Redesigning an antibody against a Paenibacillus AraC/XylS-type protein

The target was a Paenibacillus protein containing an AraC/XylS-type helix-turn-helix domain. Its site was a mostly helical surface that also took in nearby loops and the end of the chain. The binder was an antibody Fv. All structures and outcomes here were computed predictions, and none was measured in the laboratory.

Target sequence: MERQYRYFERIIAYMEGNYMKDLSLEQLCAEVSLSTTYVNHILKSCTHRTFIHVLNEIRIKKACEYLEDDRLKVREIAEKTGFRSSKYFIKIFKDMQGVTPGQYKR

Starting antibody: VH: QVQLVESGAEVKKPGSSVKVSCKASGGTFRRLTISWVRQAPGQGPEWMGGILPRADAAKYAPKFQGRVTITADDFAGTVYMELSSLRSEDTAMYYCAKSLSGGWGYDMDVWGKGTTVTVSS VL: QSVLTQPPSVSAAPGQKVTISCSGSSSNDGYGPYSWYQQLPGTAPKLLIYDLFKRPSGIPDRFSGSKSGTSATLGITGLQTGDEADYYCGTYDISVNKYGVFGGGTKLTVL

The predicted pose of the binder on its target:
Amino acid sequence: MERQYRYFERIIAYMEGNYMKDLSLEQLCAEVSLSTTYVNHILKSCTHRTFIHVLNEIRIKKACEYLEDDRLKVREIAEKTGFRSSKYFIKIFKDMQGVTPGQYKR
Amino acid sequence: QVQLVESGAEVKKPGSSVKVSCKASGGTFRRLTISWVRQAPGQGPEWMGGILPRADAAKYAPKFQGRVTITADDFAGTVYMELSSLRSEDTAMYYCAKSLSGGWGYDMDVWGKGTTVTVSS
Amino acid sequence: QSVLTQPPSVSAAPGQKVTISCSGSSSNDGYGPYSWYQQLPGTAPKLLIYDLFKRPSGIPDRFSGSKSGTSATLGITGLQTGDEADYYCGTYDISVNKYGVFGGGTKLTVL
């Protein structure tokens, strides 16, 4: 119980420090010295989410911060937050925020 | 720092509607996400709905869908919540609150003092 | 009826530790990360914990959040008489039309 929570804190800290990179589950697992099965179990137990869902939540929260800066374009924000394409960024942003990044920026 | 002030207390008859305002100050209104939360006497809070003013996008809890309308007036820096078809069980303290982050979130770090809506005949 | 279940009350003496639990009706598979609020008599709720374990600026570290099995847990150490309040957990339903949910509350009495 307490050990699982300590691993969870380390997992989240690493993801929050590296969300902008091409972060894989394998890289995270190597960093915390845990199996993919166990990392997925911890994330589901603590957040009810998969790795990619948690990563995308972190990325979208940061994107909302970037969108406060009128000088940054949507494409640039997608890149800065680690999304491989603007199309995918827009889809995930709308799924999580209920509006497109362009509508959010308006 | 952001401050939120709800309009004054109201006494309403069953079957009528109430519209409560929430004036935001001390920040950039369009960058806020505002939720409405009510709390009946002796009970826990209930999230009713919220609005992202910059996109004029509102969400509602299933319990209130069809009875509540949340709108924003960007120039007035004010969010409104209208609850229709009032019943005695709608008697409660009504709060507006802002999300911790600038986007959608359900963690609310700044709350108004609340306003009472009393529904009686 | 609250979707999130909390014990109705807890009590402890000044200086002691208490924990307050919060769980959904299922295995918590339908909810986002948990938050905790303190509500002093006659005041609006105050955010203590968000994202399960994070504290907003100004919240002392004697308040902590964690998870025990399928339940979220608020821990309070070094209990003070000023901590006597109602405590609520909060989260959101992760269905397509996401919406906020709160627990029914726990009254903390400091003896």

Antibody residues carry HC (heavy chain) or LC (light chain) and are numbered sequentially along each chain. Unprefixed residues belong to the target. At the start, the HC lay against E68 and the stretch from Q97 to R106, while the LC covered Y5 to E16, S45 to R49, and K61. Each mutant was built on the current lead, initially the starting antibody.

Mutant 1 was HC R31W/HC G103N/LC Y92M. HC R31 had formed a salt bridge with E68, the HC G103 backbone had hydrogen-bonded to Y104, and LC Y92 to R49. Next to the current lead, the mutant was predicted to bind worse. It could not be placed reliably on the target. Losing the charge pair or crowding the glycine position may have contributed, but the changes could not be separated.

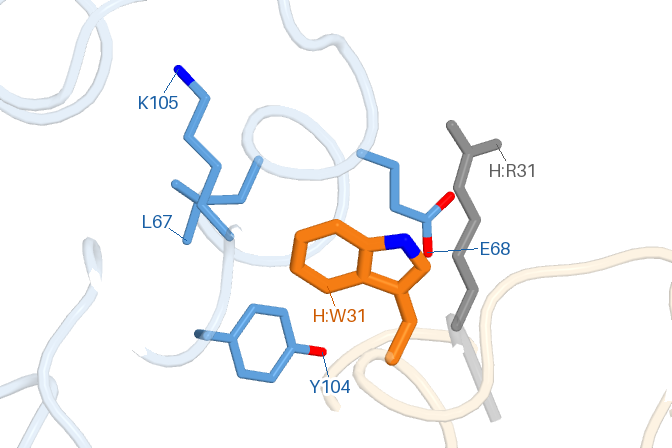
HC R31W is shown near E68 and Y104, with the old side chain gray, the new one orange and target residues blue. The close-ups each come from a single predicted structure, whose polar contacts are dashed; only those that persist from model to model count as bonds in the text.

Mutant 2 was LC Y31R/LC D51S. LC Y31 had grazed T47, H48 and R49, and LC D51 had paired with K61. Against the current lead, these changes were predicted to leave a poorer binder. No dependable pose emerged. Serine could not keep the salt bridge, and an arginine near R49 may have been repelled.

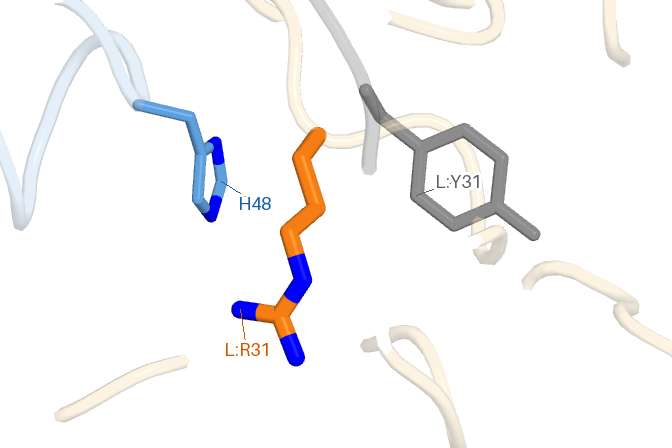
LC Y31R is shown near H48.

Mutant 3 was LC D51E, lengthening the acid paired with K61. It was expected to bind about as well as the current lead and was not kept. Glutamate preserved the salt bridge but lay near the like-charged E16, and HC R31 lost its hydrogen bond to the E68 backbone. Either acid apparently served here.

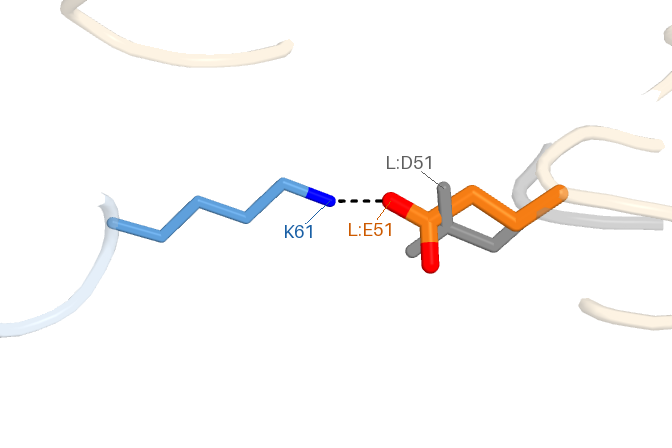
LC D51E is shown with K61.

Mutant 4 was HC S101W/LC P33I, at positions with no steady target contact. Next to the current lead, it was predicted to bind better, and both changes were carried forward. HC W101 packed against K61, C64 and Q97, LC I33 met T47, and LC K67 gained a hydrogen bond to the C46 backbone. The larger nonpolar side chains probably filled unused space; tryptophan can lie along the hydrocarbon stem of a lysine.

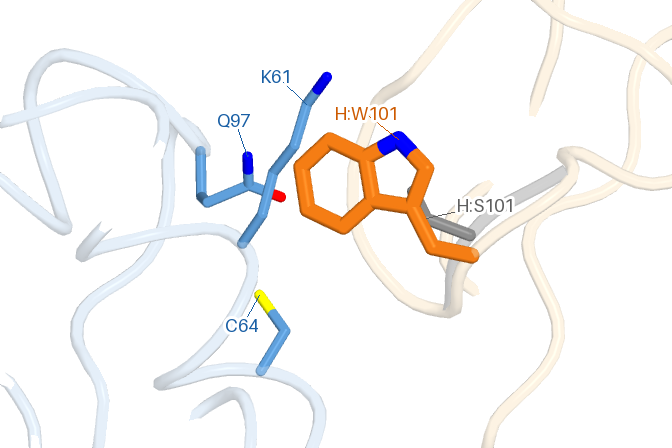
HC S101W is shown with K61, C64 and Q97.

Mutant 5 was LC Y31F, removing the hydroxyl from a ring that only brushed H48. Against the current lead, it was predicted to give a better binder and was adopted. LC F31 still only brushed H48, so local contacts did not explain the gain. The pose shifted, however: HC R31 now packed against Y104, HC R54 hydrogen-bonded to Q97, and HC L52 came off Y104.

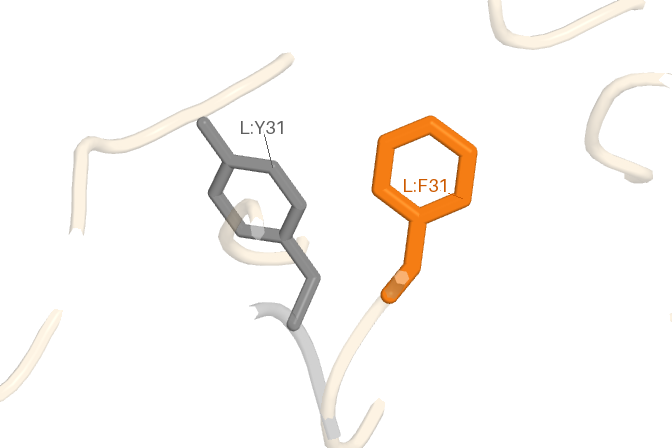
LC Y31F is shown, with no target residue close enough to draw.

Mutant 6 was HC R30S/HC W101N. HC R30 had hydrogen-bonded to the backbone of Q103, Y104 and R106, and HC W101 had rested on K61. The mutant was expected to bind far less avidly than the current lead. Its position on the target was uncertain. Both replacements were much smaller and probably could not reach or cover the same surfaces.

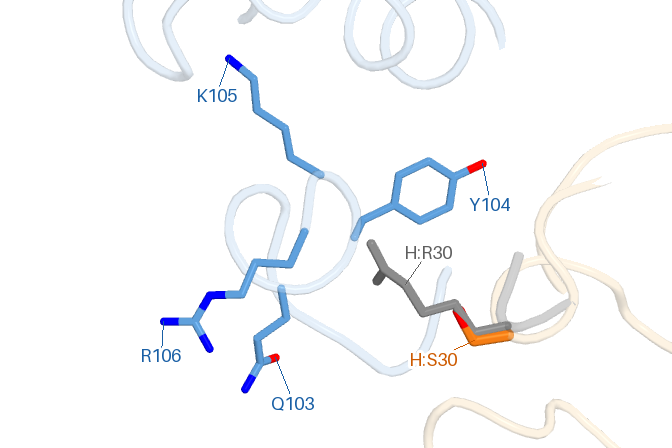
HC R30S is overlaid on the earlier pose near Q103, Y104, K105 and R106.

Mutant 7 was HC R31Y/HC R54T. HC R31 had paired with E68 and engaged Y104 and K105, while HC R54 had contacted Q97, V99 and Y104. Next to the current lead, predicted binding was far worse. The mutant found no convincing pose. Arginine combines reach, charge and hydrogen-bond donors, a set that neither replacement offered.

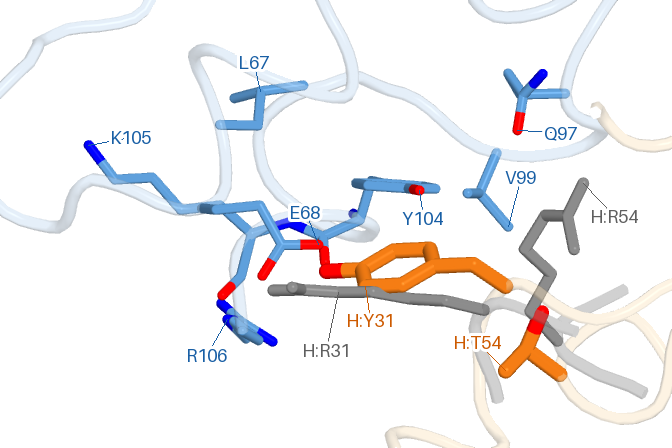
HC R31Y/HC R54T is overlaid on the earlier pose near E68, Q97, V99 and Y104.

Mutant 8 was HC A57Y/LC D51E/LC G100M. Of the old residues, only LC D51 had touched the target, lightly, at F8 and K61. Against the current lead, the changes were predicted to yield a better binder, and all were kept. HC Y57 covered G98 and V99, LC E51 bridged to K61 despite nearby E16, and LC M100 made no steady contact. The pose shifted, returning HC L52 to Y104 and pairing HC R54 with E68. Since LC D51E alone had been neutral earlier, the tyrosine was a plausible but unproven contributor.

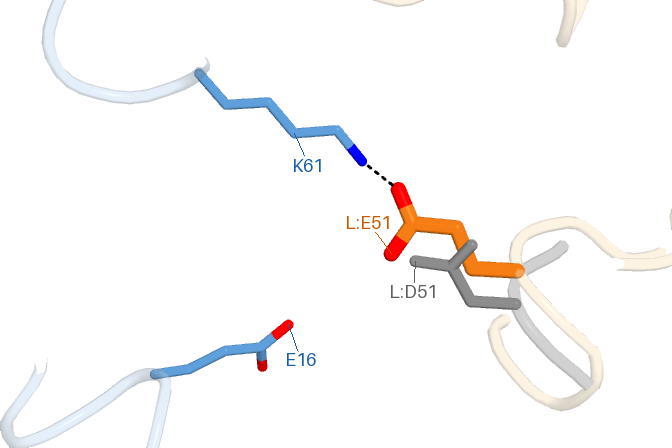
LC D51E is shown with E16 and K61.

Mutant 9 was HC G103S/HC W104I/LC E51D/LC L52I. HC G103 had hydrogen-bonded to Y104, HC W104 had bonded to and packed against Q97, LC E51 had paired with K61, and LC L52 had touched F8 and C46. The mutant was expected to bind far less avidly than the current lead. HC S103 bonded to Q97 instead, HC I104 made no steady contact, and LC I52 retained only F8. LC D51 kept the salt bridge, so the disturbed HC loop seemed the likelier cause.

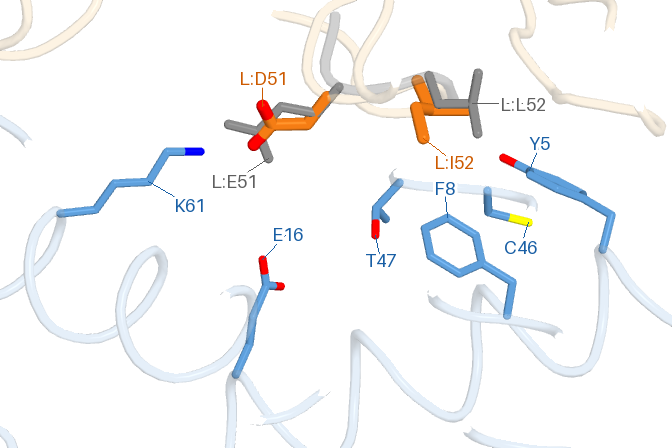
LC L52I/LC E51D is shown with F8, E16, C46 and K61.

Mutant 10 was LC D29S, at a position without steady target contact. Next to the current lead, it was predicted to bind about equally well and was set aside. Serine made no lasting contact either, which probably explained the indifference.

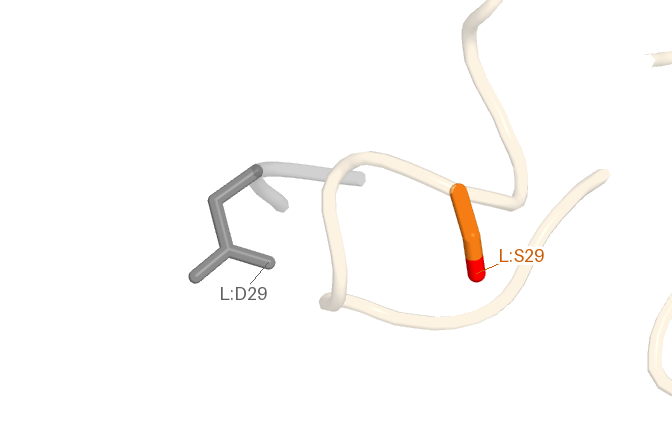
LC D29S is shown with the old binder overlaid on the new pose and no target residue close enough to draw.

Mutant 11 was HC R31W/HC Y57P/LC I33R/LC I94R. HC R31 had paired with E68, HC Y57 had covered G98 and V99, LC I33 had packed against T47 and R49, and LC I94 had had no steady partner. Against the current lead, this was predicted to leave a far poorer binder. No trustworthy pose was found. A lost salt bridge, a lost ring and added positive charge near R49 were all possible causes.

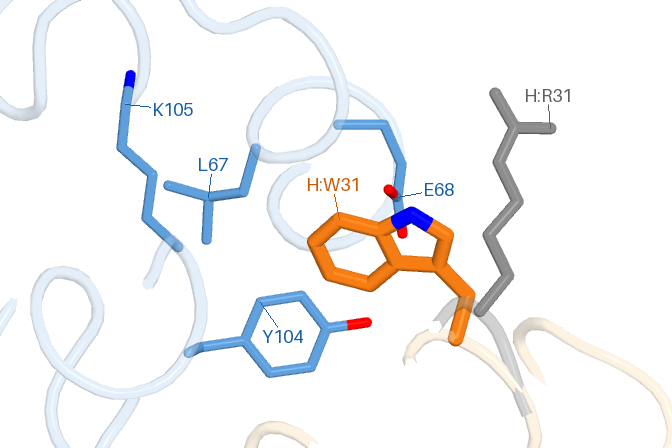
HC R31W is overlaid on the earlier pose near L67, E68, Y104 and K105.

Mutant 12 was HC G105F/HC M108F/LC D29S/LC Y92R. None of the old residues had been in steady contact with the target. The mutant was expected to bind more avidly than the current lead and replaced it. HC F105 packed against I60 and K61, and LC R92 formed a salt bridge with E57, though near the like-charged R49. LC S29 skimmed H48, and HC F108 made no steady contact. Elsewhere, LC I94 reached R49 and HC R54 lost its bridge to E68. The new nonpolar packing and charge pair were likely contributors, though neither was tested alone.

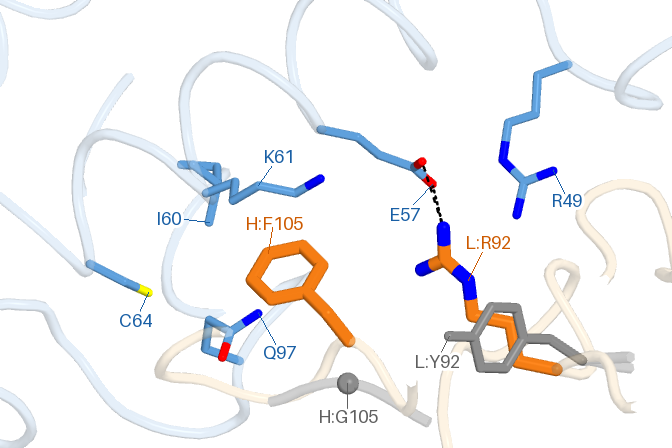
HC G105F/LC Y92R is shown with R49, E57, I60 and K61.

Mutant 13 was HC R54I/LC I94Q. HC R54 had lain against Y104, and LC I94 against H48 and R49. Next to the current lead, the mutant was predicted to bind worse. HC I54 packed against Y104 and R106, while LC Q94 kept only R49. Losing the H48 contact or the positive charge near E68 may have mattered, but the contacts gave no clear explanation.

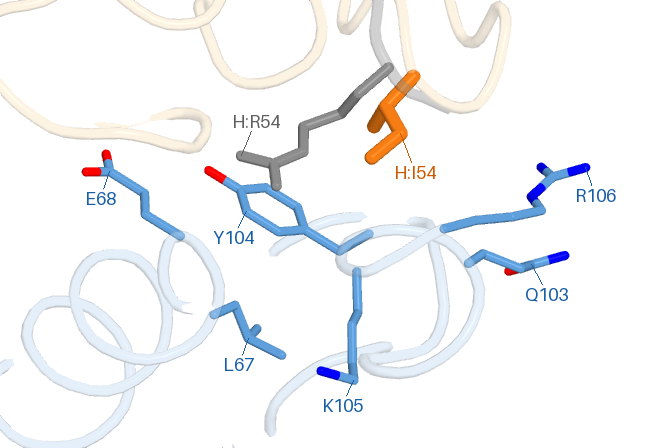
HC R54I is shown with E68, Y104 and R106.

Mutant 14 was HC L52E/HC Y57D/HC G103H. HC L52 and HC G103 had engaged Y104, and HC Y57 had covered G98 and V99. Against the current lead, the changes were predicted to produce a far poorer binder. The pose moved: HC E52 only grazed Q97, HC D57 had no steady partner, HC H103 met M96 and Q97, and HC W104 lost its hydrogen bonds to Q97. Acids probably suited this largely nonpolar patch badly, and histidine may have displaced the loop.

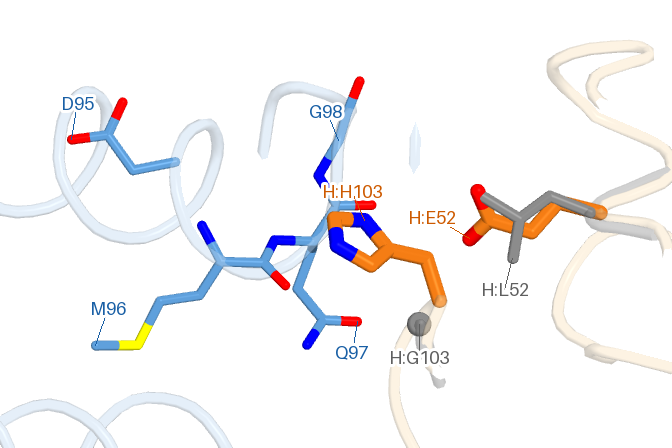
HC G103H/HC L52E is shown near M96, Q97 and G98, with the old binder overlaid on the new pose.

Mutant 15 was LC F53L/LC K54S/LC R92M. LC F53 had packed against Y5, F8, E9 and I12, while LC K54 had paired with E16 and LC R92 with E57. The mutant was expected to bind far less avidly than the current lead. LC L53 reached only F8 and E9, both salt bridges vanished, and HC G103 and HC W104 lost their bonds to Y104 and Q97. Reduced packing and lost charge pairs probably acted together.

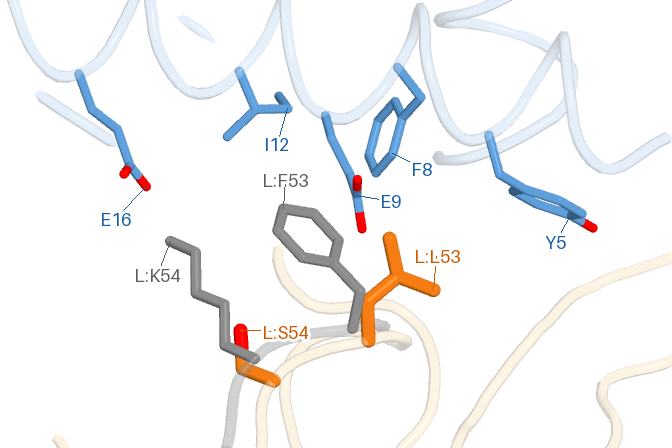
LC F53L/LC K54S is shown with Y5, F8, E9, I12 and E16.

Mutant 16 was HC L52F/LC S26D. HC L52 had packed against Y104, and LC S26 had had no steady contact. Next to the current lead, predicted binding was far worse. Neither new residue engaged the target steadily, and the hydrogen bonds from HC G103 to Y104 and HC W104 to Q97 disappeared. Phenylalanine may have fitted poorly in the leucine's space and disturbed the neighbouring loop.

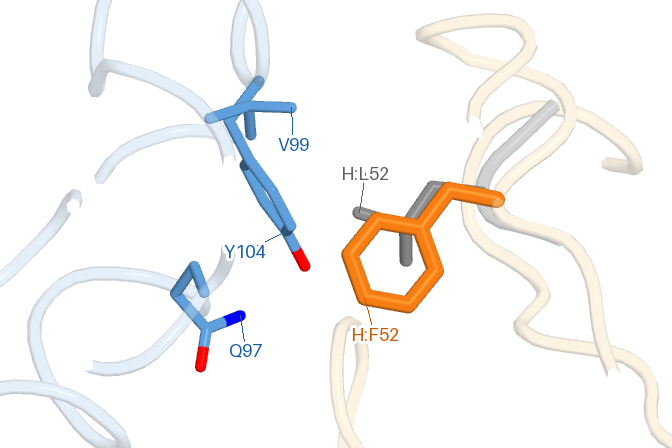
HC L52F is shown near Q97, V99 and Y104.

Mutant 17 was LC S29A/LC F53R. LC S29 had skimmed H48, and LC F53 had covered Y5, F8, E9 and I12. Against the current lead, the pair was predicted to leave a poorer binder. The LC A29 backbone hydrogen-bonded to H48, but LC R53 touched only Y5 and E9, and HC A55 came off V99. As with leucine, contact with I12 was lost, suggesting that the flat ring covered this helix face best.

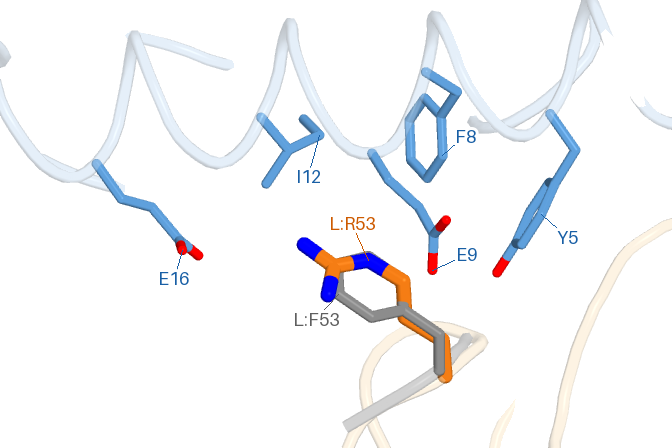
LC F53R is shown with Y5, F8, E9, I12 and E16.

The best design overall was mutant 12, which carried HC A57Y/S101W/G105F/M108F and LC D29S/Y31F/P33I/D51E/Y92R/G100M. It was predicted to bind far better than the starting antibody, and its interface was modelled with confidence.

Final antibody: VH: QVQLVESGAEVKKPGSSVKVSCKASGGTFRRLTISWVRQAPGQGPEWMGGILPRADYAKYAPKFQGRVTITADDFAGTVYMELSSLRSEDTAMYYCAKSLWGGWFYDFDVWGKGTTVTVSS VL: QSVLTQPPSVSAAPGQKVTISCSGSSSNSGFGIYSWYQQLPGTAPKLLIYELFKRPSGIPDRFSGSKSGTSATLGITGLQTGDEADYYCGTRDISVNKYMVFGGGTKLTVL

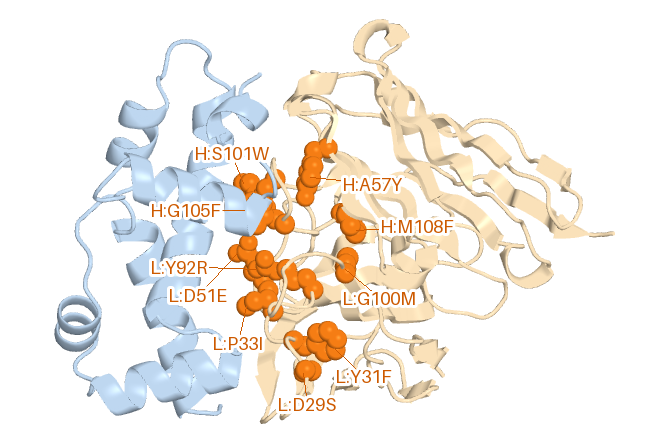
The whole final complex is shown with the target pale blue, the binder pale orange and side chains that differ from the start as orange spheres.

The predictions favored aromatic and nonpolar side chains over the target's exposed patches: LC F53 on the Y5 to I12 helix face, HC W101 on K61, HC F105 on I60 and K61, HC Y57 on G98 and V99, and LC I33 and LC I94 along T47 to R49. Around Q97 and Y104, they favored HC G103, HC W104 and HC L52. They also favored complementary charges, with an acid at LC 51 for K61, LC K54 for E16 and LC R92 for E57, along with the arginines at HC 30, 31 and 54.

Because most changes came in groups, these preferences remained inferences. The computed results argued against replacing those arginines, adding a side chain at HC 103, putting acids over the V99 and Y104 patch, swapping HC L52 for a bulkier ring, or giving up the ring at LC 53.